# Antibody recognition of a DUF2007 domain-containing protein from an Acidimicrobiia bacterium

Target sequence: MSDDIVEIARYFNIIEGEVACAQLRAEGINAYLKTDNAGGVHPELNFTRGARLMVLAADEERATQIVEAE

Starting Fv, with heavy chain (HC) and light chain (LC) each numbered sequentially: VH: QVQLVQSGAEVKKPGASVKVSCKASGYDILMGGFHWVRQAPGQGLEWMGEIVPMLGAANYNEKFNTRVTMTRDTSTSTVYMELSSLRSEDTAVYYCVLDYYDDDDPTMFYWGQGTTVTVSS VL: DIQLTQSPSFLSASVGDRVTITCSASTSINYVEWYQQKPGKAPKLLIYTTSNLQSGVPSRFSGSGSGTEFTLTISSLQPEDFATYYCHQYDSNPWTFGQGTKLEIK

A model of the two together, with the target as the first chain:
């Protein structure tokens, strides 16, 4: 039962995280960008914990290679 | 507006299982993360785990190990938590919590109304 | 796991009093959230990211702290403030909460 979720990258620029997440999805990897809502009133104030790119543990190696090839 | 509506109260015997539902309205569950938190009578709050509907997968608090299973049904906008091999100490109110992000809404977490599960012989 | 320990566990105070509740973390953390919970209700977020007041929360509530020590202050206690208060961290899994501070009005 492969139900582990792992963080493979963290972005303090949400646009970079969104691009990486879209790249993974284009390669057929399910990906989720977990964002910090602390800046919700002023989104330009940046996330305090970063935007965290999450994948299934089974996809960790392949997903990491894809985002690091950037 | 985002709303989380949970299933009704349950009375169970030791050794049974319970499955609690949490229906989200006004929100695409594929865009968020859902947590389950329980509270025994007169006690504090205890995190059980999280499910990420986009991934169809969950991370669990090791305290519950294999007794807890979290699932989702995207067609009904619902997440579920199932706790097996119930014991009297599992008597609690169970909350689903949406880990939410929106540029225009400063709310970080939306909480369901809670589901009381009573385990008694 | 990051333990959060609140002090005091129980507090009895009069309307108009200044009340301070502390939250001590077992290791350094970035932020805490503070919740108010009334009987039969889900927790209600008061303070996010240590010091930011949630929309709709009265300004008599405030938060501060860093590292391992965080505080919630009610500057002038009102009758509707009797509740249990929890600090919370989600910097790392598992989420952990303080054991709670039950505030009773004399």
């Amino acid at each position: 039962m492969s139900d582990d979720i792992v963080e493979i990258a963290r972005y303090f620029n949400i646009i970079e995280g969104e691009v990486a997440c879209a790249q993974l999805r284009a390669e057929g990897i399910n990906a989720y960008l977990k964002t910090d809502n602390a800046g919700g009133v002023h989104p330009e104030l940046n996330f305090t914990r970063g935007a965290r790119l999450m994948v299934l543990a089974a996809d960790e190696e392949r997903a990491t290679q894809i985002v690091e090839a950037e | 507006q985002v709303q989380l509506v949970q299933s009704g109260a349950e009375v169970k015997k030791p050794g049974a299982s319970v499955k609690v539902s949490c229906k989200a309205s006004g929100y695409d569950i594929l865009m968020g993360g859902f947590h389950w938190v329980r509270q025994a009578p007169g006690q504090g709050l205890e995190w059980m785990g999280e499910i990420v509907p986009m991934l169809g997968a969950a991370n669990y608090n090791e305290k519950f190990n294999t007794r807890v299973t979290m699932t989702r049904d995207t067609s009904t906008s619902t997440v579920y938590m199932e706790l097996s091999s119930l014991r009297s100490e599992d008597t609690a109110v169970y909350y689903c919590v949406l880990d939410y992000y929106d540029d225009d809404d400063p709310t970080m977490f939306y909480w369901g109304q809670g589901t009381t599960v009573t385990v008694s012989s | 796991d990051i333990q959060l320990t609140q002090s005091p566990s129980f507090l009895s105070a009069s309307v108009g009093d200044r009340v301070t509740i502390t939250c001590s973390a077992s290791t350094s953390i970035n932020y805490v959230e503070w919740y108010q919970q009334k009987p039969g209700k889900a927790p209600k977020l008061l303070i996010y990211t240590t010091s930011n007041l949630q929309s709709g929360v009265p300004s008599r509530f405030s938060g501060s702290g860093s590292g391992t020590e965080f505080t919630l202050t009610i500057s002038s206690l009102q009758p509707e403030d009797f509740a249990t208060y929890y600090c919370h961290q989600y910097d790392s899994n598992p989420w952990t909460f303080g054991q709670g501070t039950k505030l009773e009005i004399k």

All structures and outcomes described here are model-based predictions, and none has been tested experimentally.

## LC N93D

Predicted binding improved with LC N93D. Neither asparagine nor aspartate at this CDR-L3 position made steady contact with the target, and the backbone hydrogen bonds from HC Y100 and T107 to target N37 disappeared. The contacts therefore did not explain the gain, although the added negative charge might have acted at a distance. This candidate became the parent, the design on which further substitutions were made.

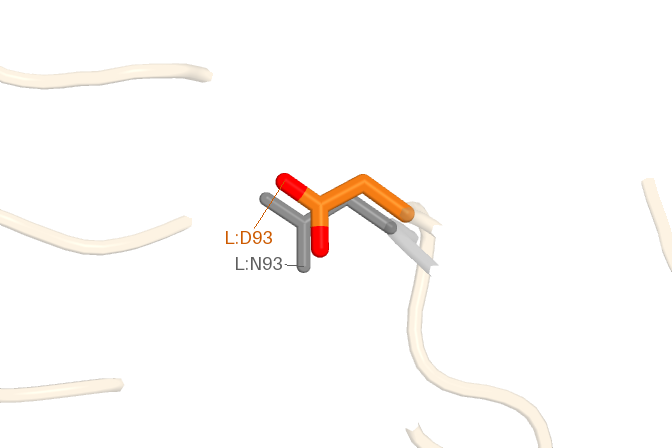
LC N93D, with no target residue near enough to draw; close-ups show old side chains in gray, new ones in orange and target residues in blue. The close-ups each come from a single predicted structure, whose polar contacts are dashed; the discussion ignores those that don't recur across predictions.

## HC G33R and L55I

The candidate with HC G33R and L55I showed a large loss in predicted affinity. In the parent, G33 in CDR-H1 hydrogen-bonded through its backbone to target Y32, while L55 in CDR-H2 lay against a mostly hydrophobic patch of target I5, N30, A31, Y32, M54, V55 and L56. The new complex could not be modelled reliably. Arginine may have crowded the backbone contact, or isoleucine may have fitted the patch poorly. The parent was kept.

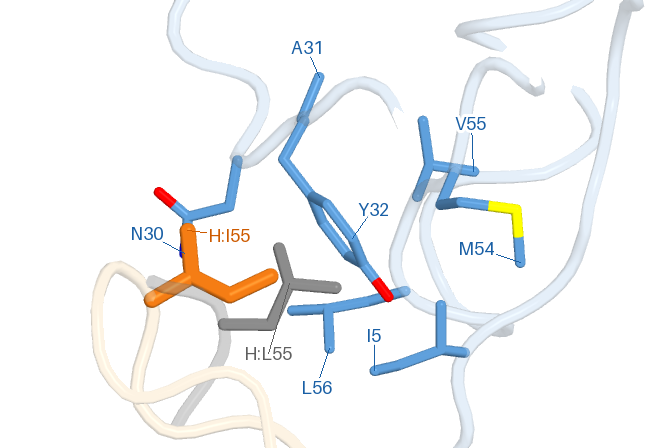
HC L55I with target I5, N30, A31, Y32, M54, V55 and L56.

## HC A58I, HC D105L and LC Y90M

Swapped into the parent, HC A58I, HC D105L and LC Y90M severely impaired predicted binding, and were dropped. A58 had only grazed target I5, and D105 had no lasting contact. Y90 in CDR-L3 had rested against target D36 and R49 and hydrogen-bonded to the latter. Losing its ring and hydroxyl was a plausible cause, but three simultaneous changes and an uncertain binding orientation left the question open.

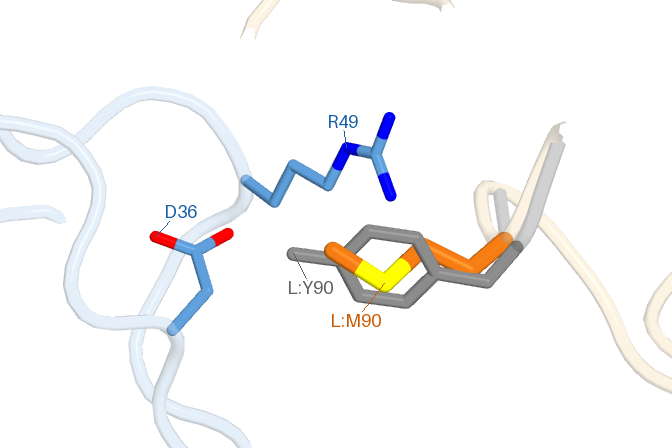
LC Y90M, laid onto the parent's pose, with target D36 and R49.

## HC T107V

Computed binding after HC T107V remained comparable. Valine resembles threonine in shape but has a methyl in place of the hydroxyl, and at this CDR-H3 position it turned a glancing contact with target N37 into a closer one. The hydroxyl appeared dispensable, and the parent stayed as it was.

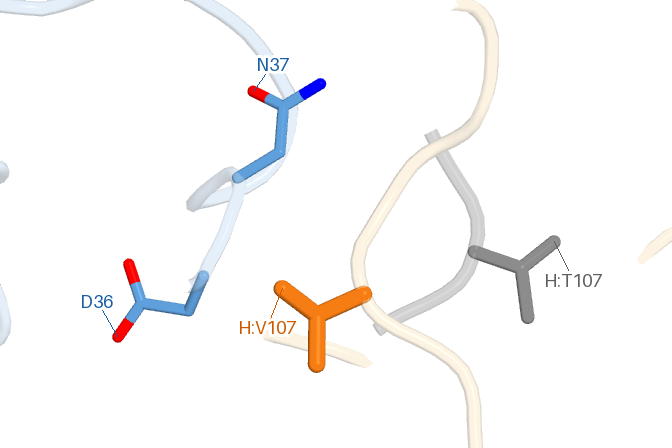
HC T107V with target D36 and N37.

## HC H35E and L55Y

Once HC H35E and L55Y were in the sequence, predicted affinity was far lower. H35 in CDR-H1 had brushed target K34, so a glutamate there could in principle have paired with the lysine, but no dependable model of the complex emerged. Tyrosine may have been too bulky for the patch that held leucine. Neither substitution was retained.

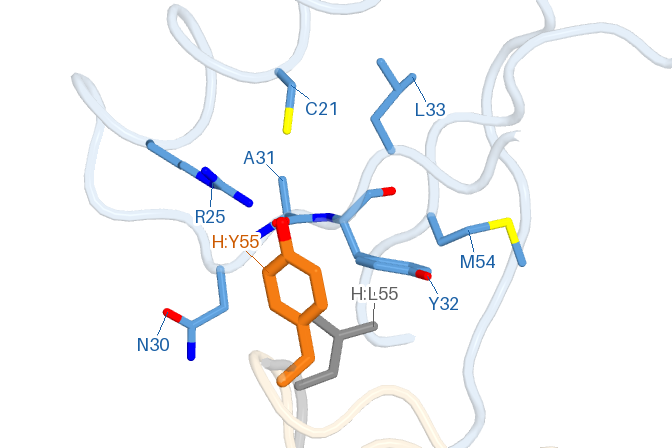
HC L55Y, laid onto the parent's pose, with target C21, R25, N30, A31, Y32, L33 and M54.

## HC V52I and T107V

Placed together in the parent, HC V52I and T107V were predicted to favor binding. I52 in CDR-H2 met the same target strand residues as valine had, I5 and Y32, while V107 made no persistent contact. Because T107V alone had been neutral, the gain probably came from isoleucine, whose extra carbon could fill this hydrophobic space more completely. Both substitutions were carried forward.

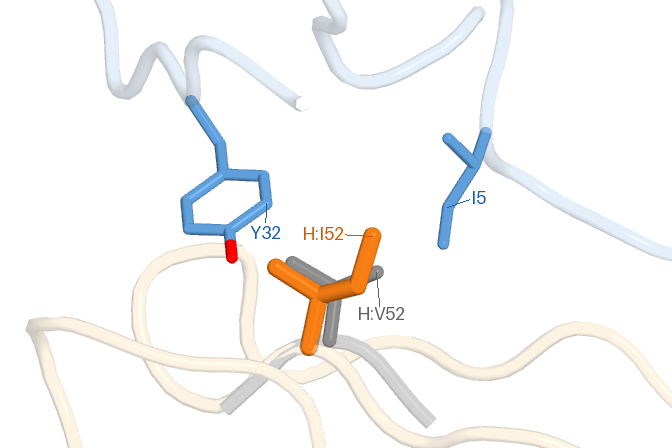
HC V52I with target I5 and Y32.

## HC G32V, HC L55I and LC N52E

Predicted binding worsened sharply with HC G32V, HC L55I and LC N52E. Isoleucine kept much of the leucine's patch but no longer reached target N30 and A31, perhaps because it branches closer to the backbone. V32, like glycine, only skimmed target Y32, and LC E52 preserved a hydrogen bond to target H42.

Elsewhere, the salt bridge from HC D99 to target K34 and the backbone hydrogen bond from LC D91 to target R49 were lost. New contacts, including HC M54 with target R25, evidently did not compensate, and the candidate was discarded.

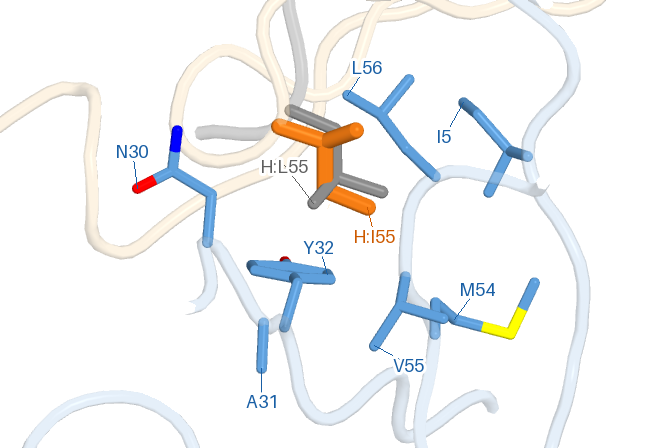
HC L55I with target I5, N30, A31, Y32, M54, V55 and L56.

## HC L55D and LC D91H

The candidate carrying HC L55D and LC D91H suffered a large loss in computed affinity and was set aside. Its position on the target was uncertain, so any explanation was inference. Aspartate at the leucine's site would have to shed water with little polar compensation. Histidine in CDR-L3 removed a negative charge near target R49, to which D91 had made a backbone hydrogen bond.

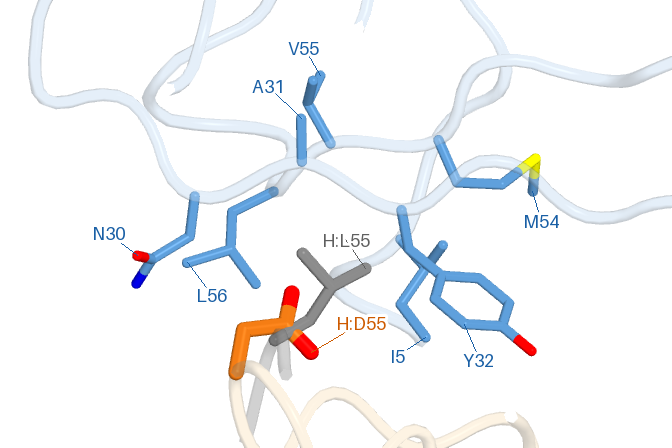
HC L55D, laid onto the parent's pose, with target I5, N30, A31, Y32, M54, V55 and L56.

## HC L55E and N59R

Introduced into the parent, HC L55E and N59R greatly impaired predicted binding, and no trustworthy orientation was found. Glutamate is longer than aspartate but would bring the same charge to the hydrophobic patch. Arginine added bulk and a positive charge where N59 had lightly met target I5. Either CDR-H2 change could have done the damage, and neither was kept.

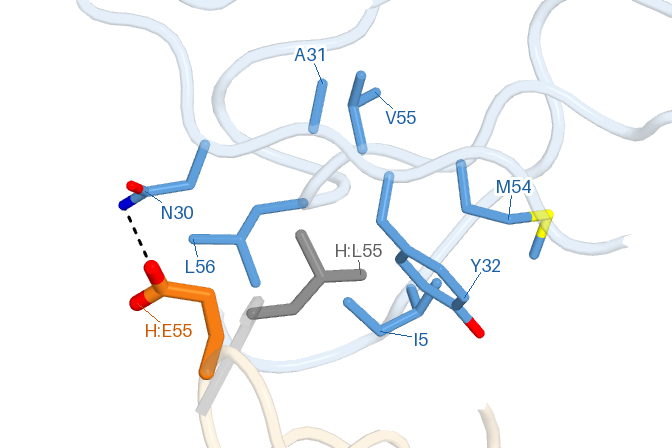
HC L55E with target I5, N30, A31, Y32, M54, V55 and L56.

## HC Y101I, LC Y31F and LC Y48D

Modelled binding after HC Y101I, LC Y31F and LC Y48D stayed about level. In CDR-H3, I101 lay against target N37, whereas the tyrosine had met G40. F31 in CDR-L1 preserved the contacts with target A38 and T48, suggesting that the ring mattered more than its hydroxyl. LC framework position 48 had no steady contact in either form. The parent was unchanged.

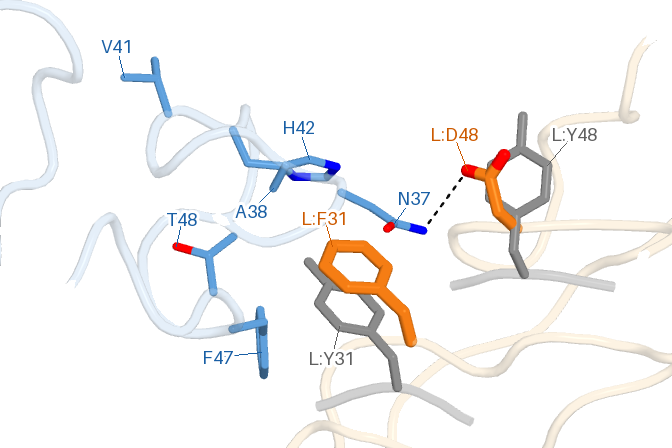
LC Y31F and Y48D with target N37, A38, V41, H42, F47 and T48.

## HC A58V and D103A

With HC A58V and D103A in the sequence, expected affinity was lower. V58 reached target M1, while position 103 traded a faint contact with target G40 for one with V41. Although HC M54 and Y101 gained contacts, HC I52 and A57 both lost theirs with target I5. The larger valine may have nudged CDR-H2 off that strand, but its effect was not isolated. The pair was dropped.

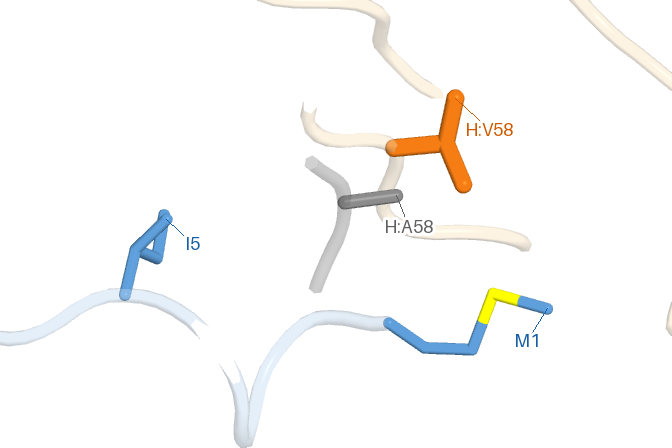
HC A58V with target M1 and I5.

## HC M108L and LC D91E

HC M108L and LC D91E together seemed inconsequential for predicted binding. Leucine took over methionine's contact with target N37. E91 only grazed target R49, and the backbone hydrogen bonds from LC positions 90 and 91 to that arginine were lost, but LC E33 formed a salt bridge with it and LC Y31 moved against it. These exchanges may have balanced out, and the parent was retained.

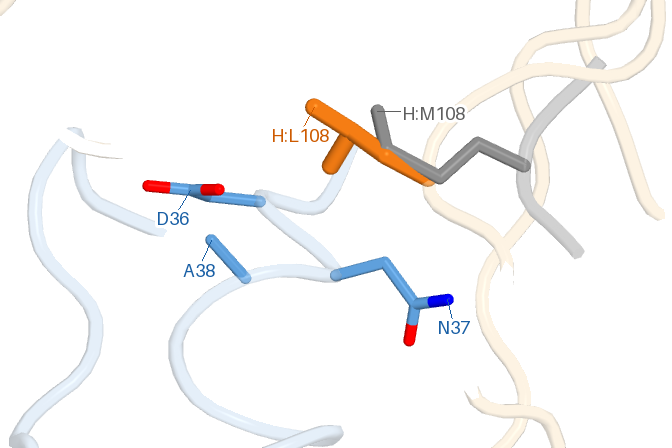
HC M108L with target D36, N37 and A38.

## HC M31D, D103Y and P106G

Predicted binding improved with HC M31D, D103Y and P106G. All three new residues made only marginal contacts: D31 with target Y32, as before, Y103 with P43 in place of G40, and G106 with G40, where proline had pressed against V41.

The Fv shifted on the target, bringing HC M54 against target R25 and HC V107 against D36, while LC Y90 lost its backbone hydrogen bond to target R49. Replacing rigid proline with flexible glycine may have let CDR-H3 resettle, although no single substitution could be credited. This candidate became the parent.

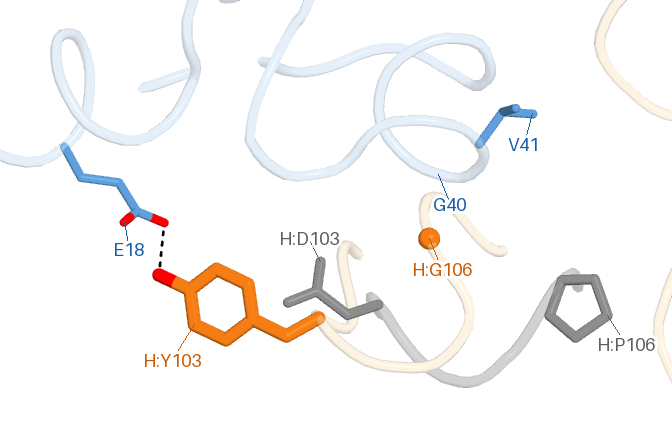
HC D103Y and P106G with target E18, G40 and V41.

## HC L55T, LC N52L and LC Y90S

The candidate combining HC L55T, LC N52L and LC Y90S showed a steep fall in predicted affinity and could not be placed reliably on the target. In this parent, N52 had no stable contact and Y90 only brushed target D36, N37 and R49, whereas L55 still covered its whole patch. The shorter, more polar threonine was thus the leading suspect. All three substitutions were discarded.

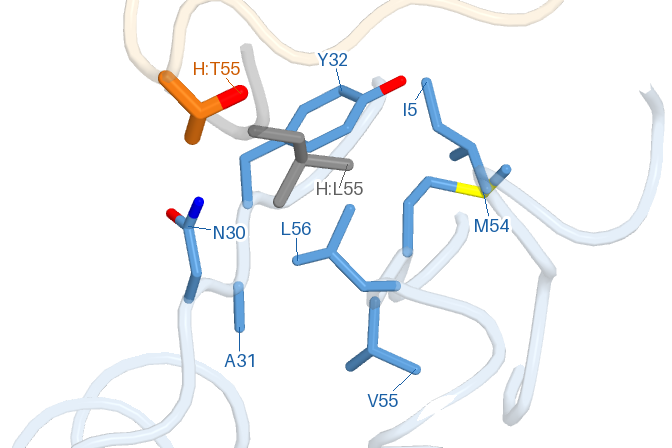
HC L55T with target I5, N30, A31, Y32, M54, V55 and L56.

## HC G33S

Swapped into the parent, HC G33S did not appreciably alter predicted binding. Serine kept the backbone hydrogen bond to target Y32, leaned against that residue and added a hydrogen bond to target K34. LC Y90 also regained its backbone bond to target R49. New hydrogen bonds replace bonds to water, which may be why they brought no net benefit. Glycine was kept.

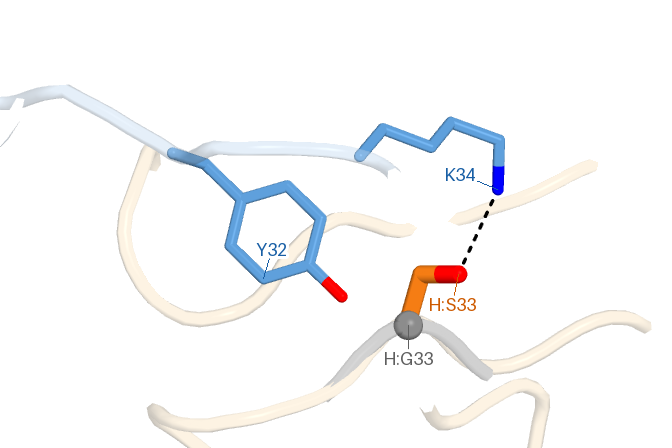
HC G33S with target Y32 and K34.

## LC D91E

Computed binding after LC D91E alone remained comparable. In this parent, D91 formed a salt bridge with target R49. Glutamate preserved it and added side-chain contact with the arginine, so the site appeared to accept an acid of either length. Aspartate stayed in place.

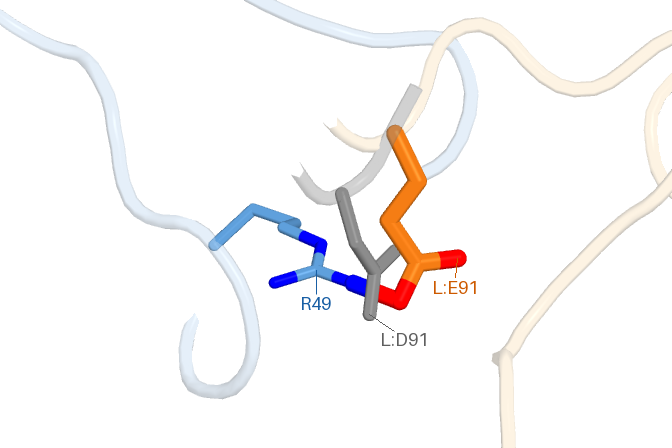
LC D91E with target R49.

## HC D105L

Once HC D105L was in the sequence, predicted affinity was essentially unchanged. Aspartate had skimmed target G40, and leucine similarly skimmed N37 and V41. New hydrogen bonds from the HC V107 backbone to target N37 and from LC N30 to target T48 brought no evident advantage. This CDR-H3 position seemed too peripheral for its chemistry to matter much, and the parent was kept.

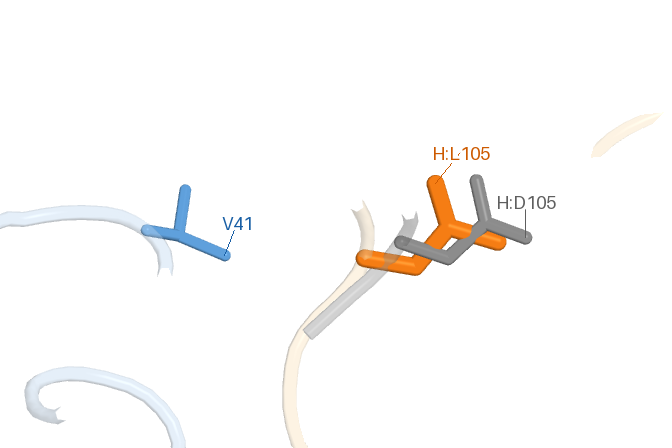
HC D105L with target V41.

## What the target wants from a binder

The best design carried LC N93D and HC M31D, V52I, D103Y, P106G and T107V. Its interface was modelled with confidence, and its predicted binding was far better than that of the starting Fv.

Final sequence: VH: QVQLVQSGAEVKKPGASVKVSCKASGYDILDGGFHWVRQAPGQGLEWMGEIIPMLGAANYNEKFNTRVTMTRDTSTSTVYMELSSLRSEDTAVYYCVLDYYDYDDGVMFYWGQGTTVTVSS VL: DIQLTQSPSFLSASVGDRVTITCSASTSINYVEWYQQKPGKAPKLLIYTTSNLQSGVPSRFSGSGSGTEFTLTISSLQPEDFATYYCHQYDSDPWTFGQGTKLEIK

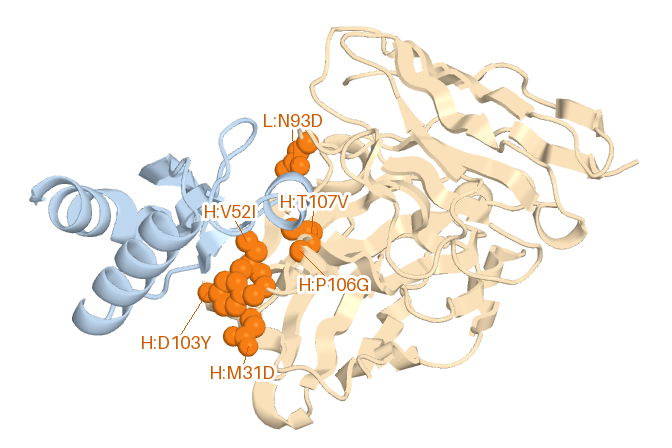
The final complex, with the target in pale blue, the binder in pale orange and side chains that differ from the start as orange spheres.

The predictions favor aliphatic CDR-H2 side chains against the target's strands: isoleucine at HC 52 on target I5 and Y32, alanine at HC 57 on I5, and leucine at HC 55 across the patch that includes target Y32 and M54 to L56. Every candidate that replaced this leucine fared far worse, although each also carried other substitutions. A small residue, glycine or serine, suits the backbone hydrogen bond from HC 33 to target Y32.

The modelled interface also pairs acids with the target's basic residues: HC E50 and D99 with K34, and aspartate or glutamate at LC 91 with R49. Further contacts come from HC M54 on target R25, HC Y101 on I14 and T35, HC V107 on D36 and N37, and an aromatic ring at LC 31 on T48. Several CDR-H3 positions tolerate variation.

The predictions argue against charged, polar, aromatic or beta-branched replacements at HC 55 and, more tentatively, against added bulk at HC 58, a large residue at HC 33 or removal of LC Y90. Extra peripheral contacts are not expected to make up for loosening the hold of CDR-H2 on the target's strands.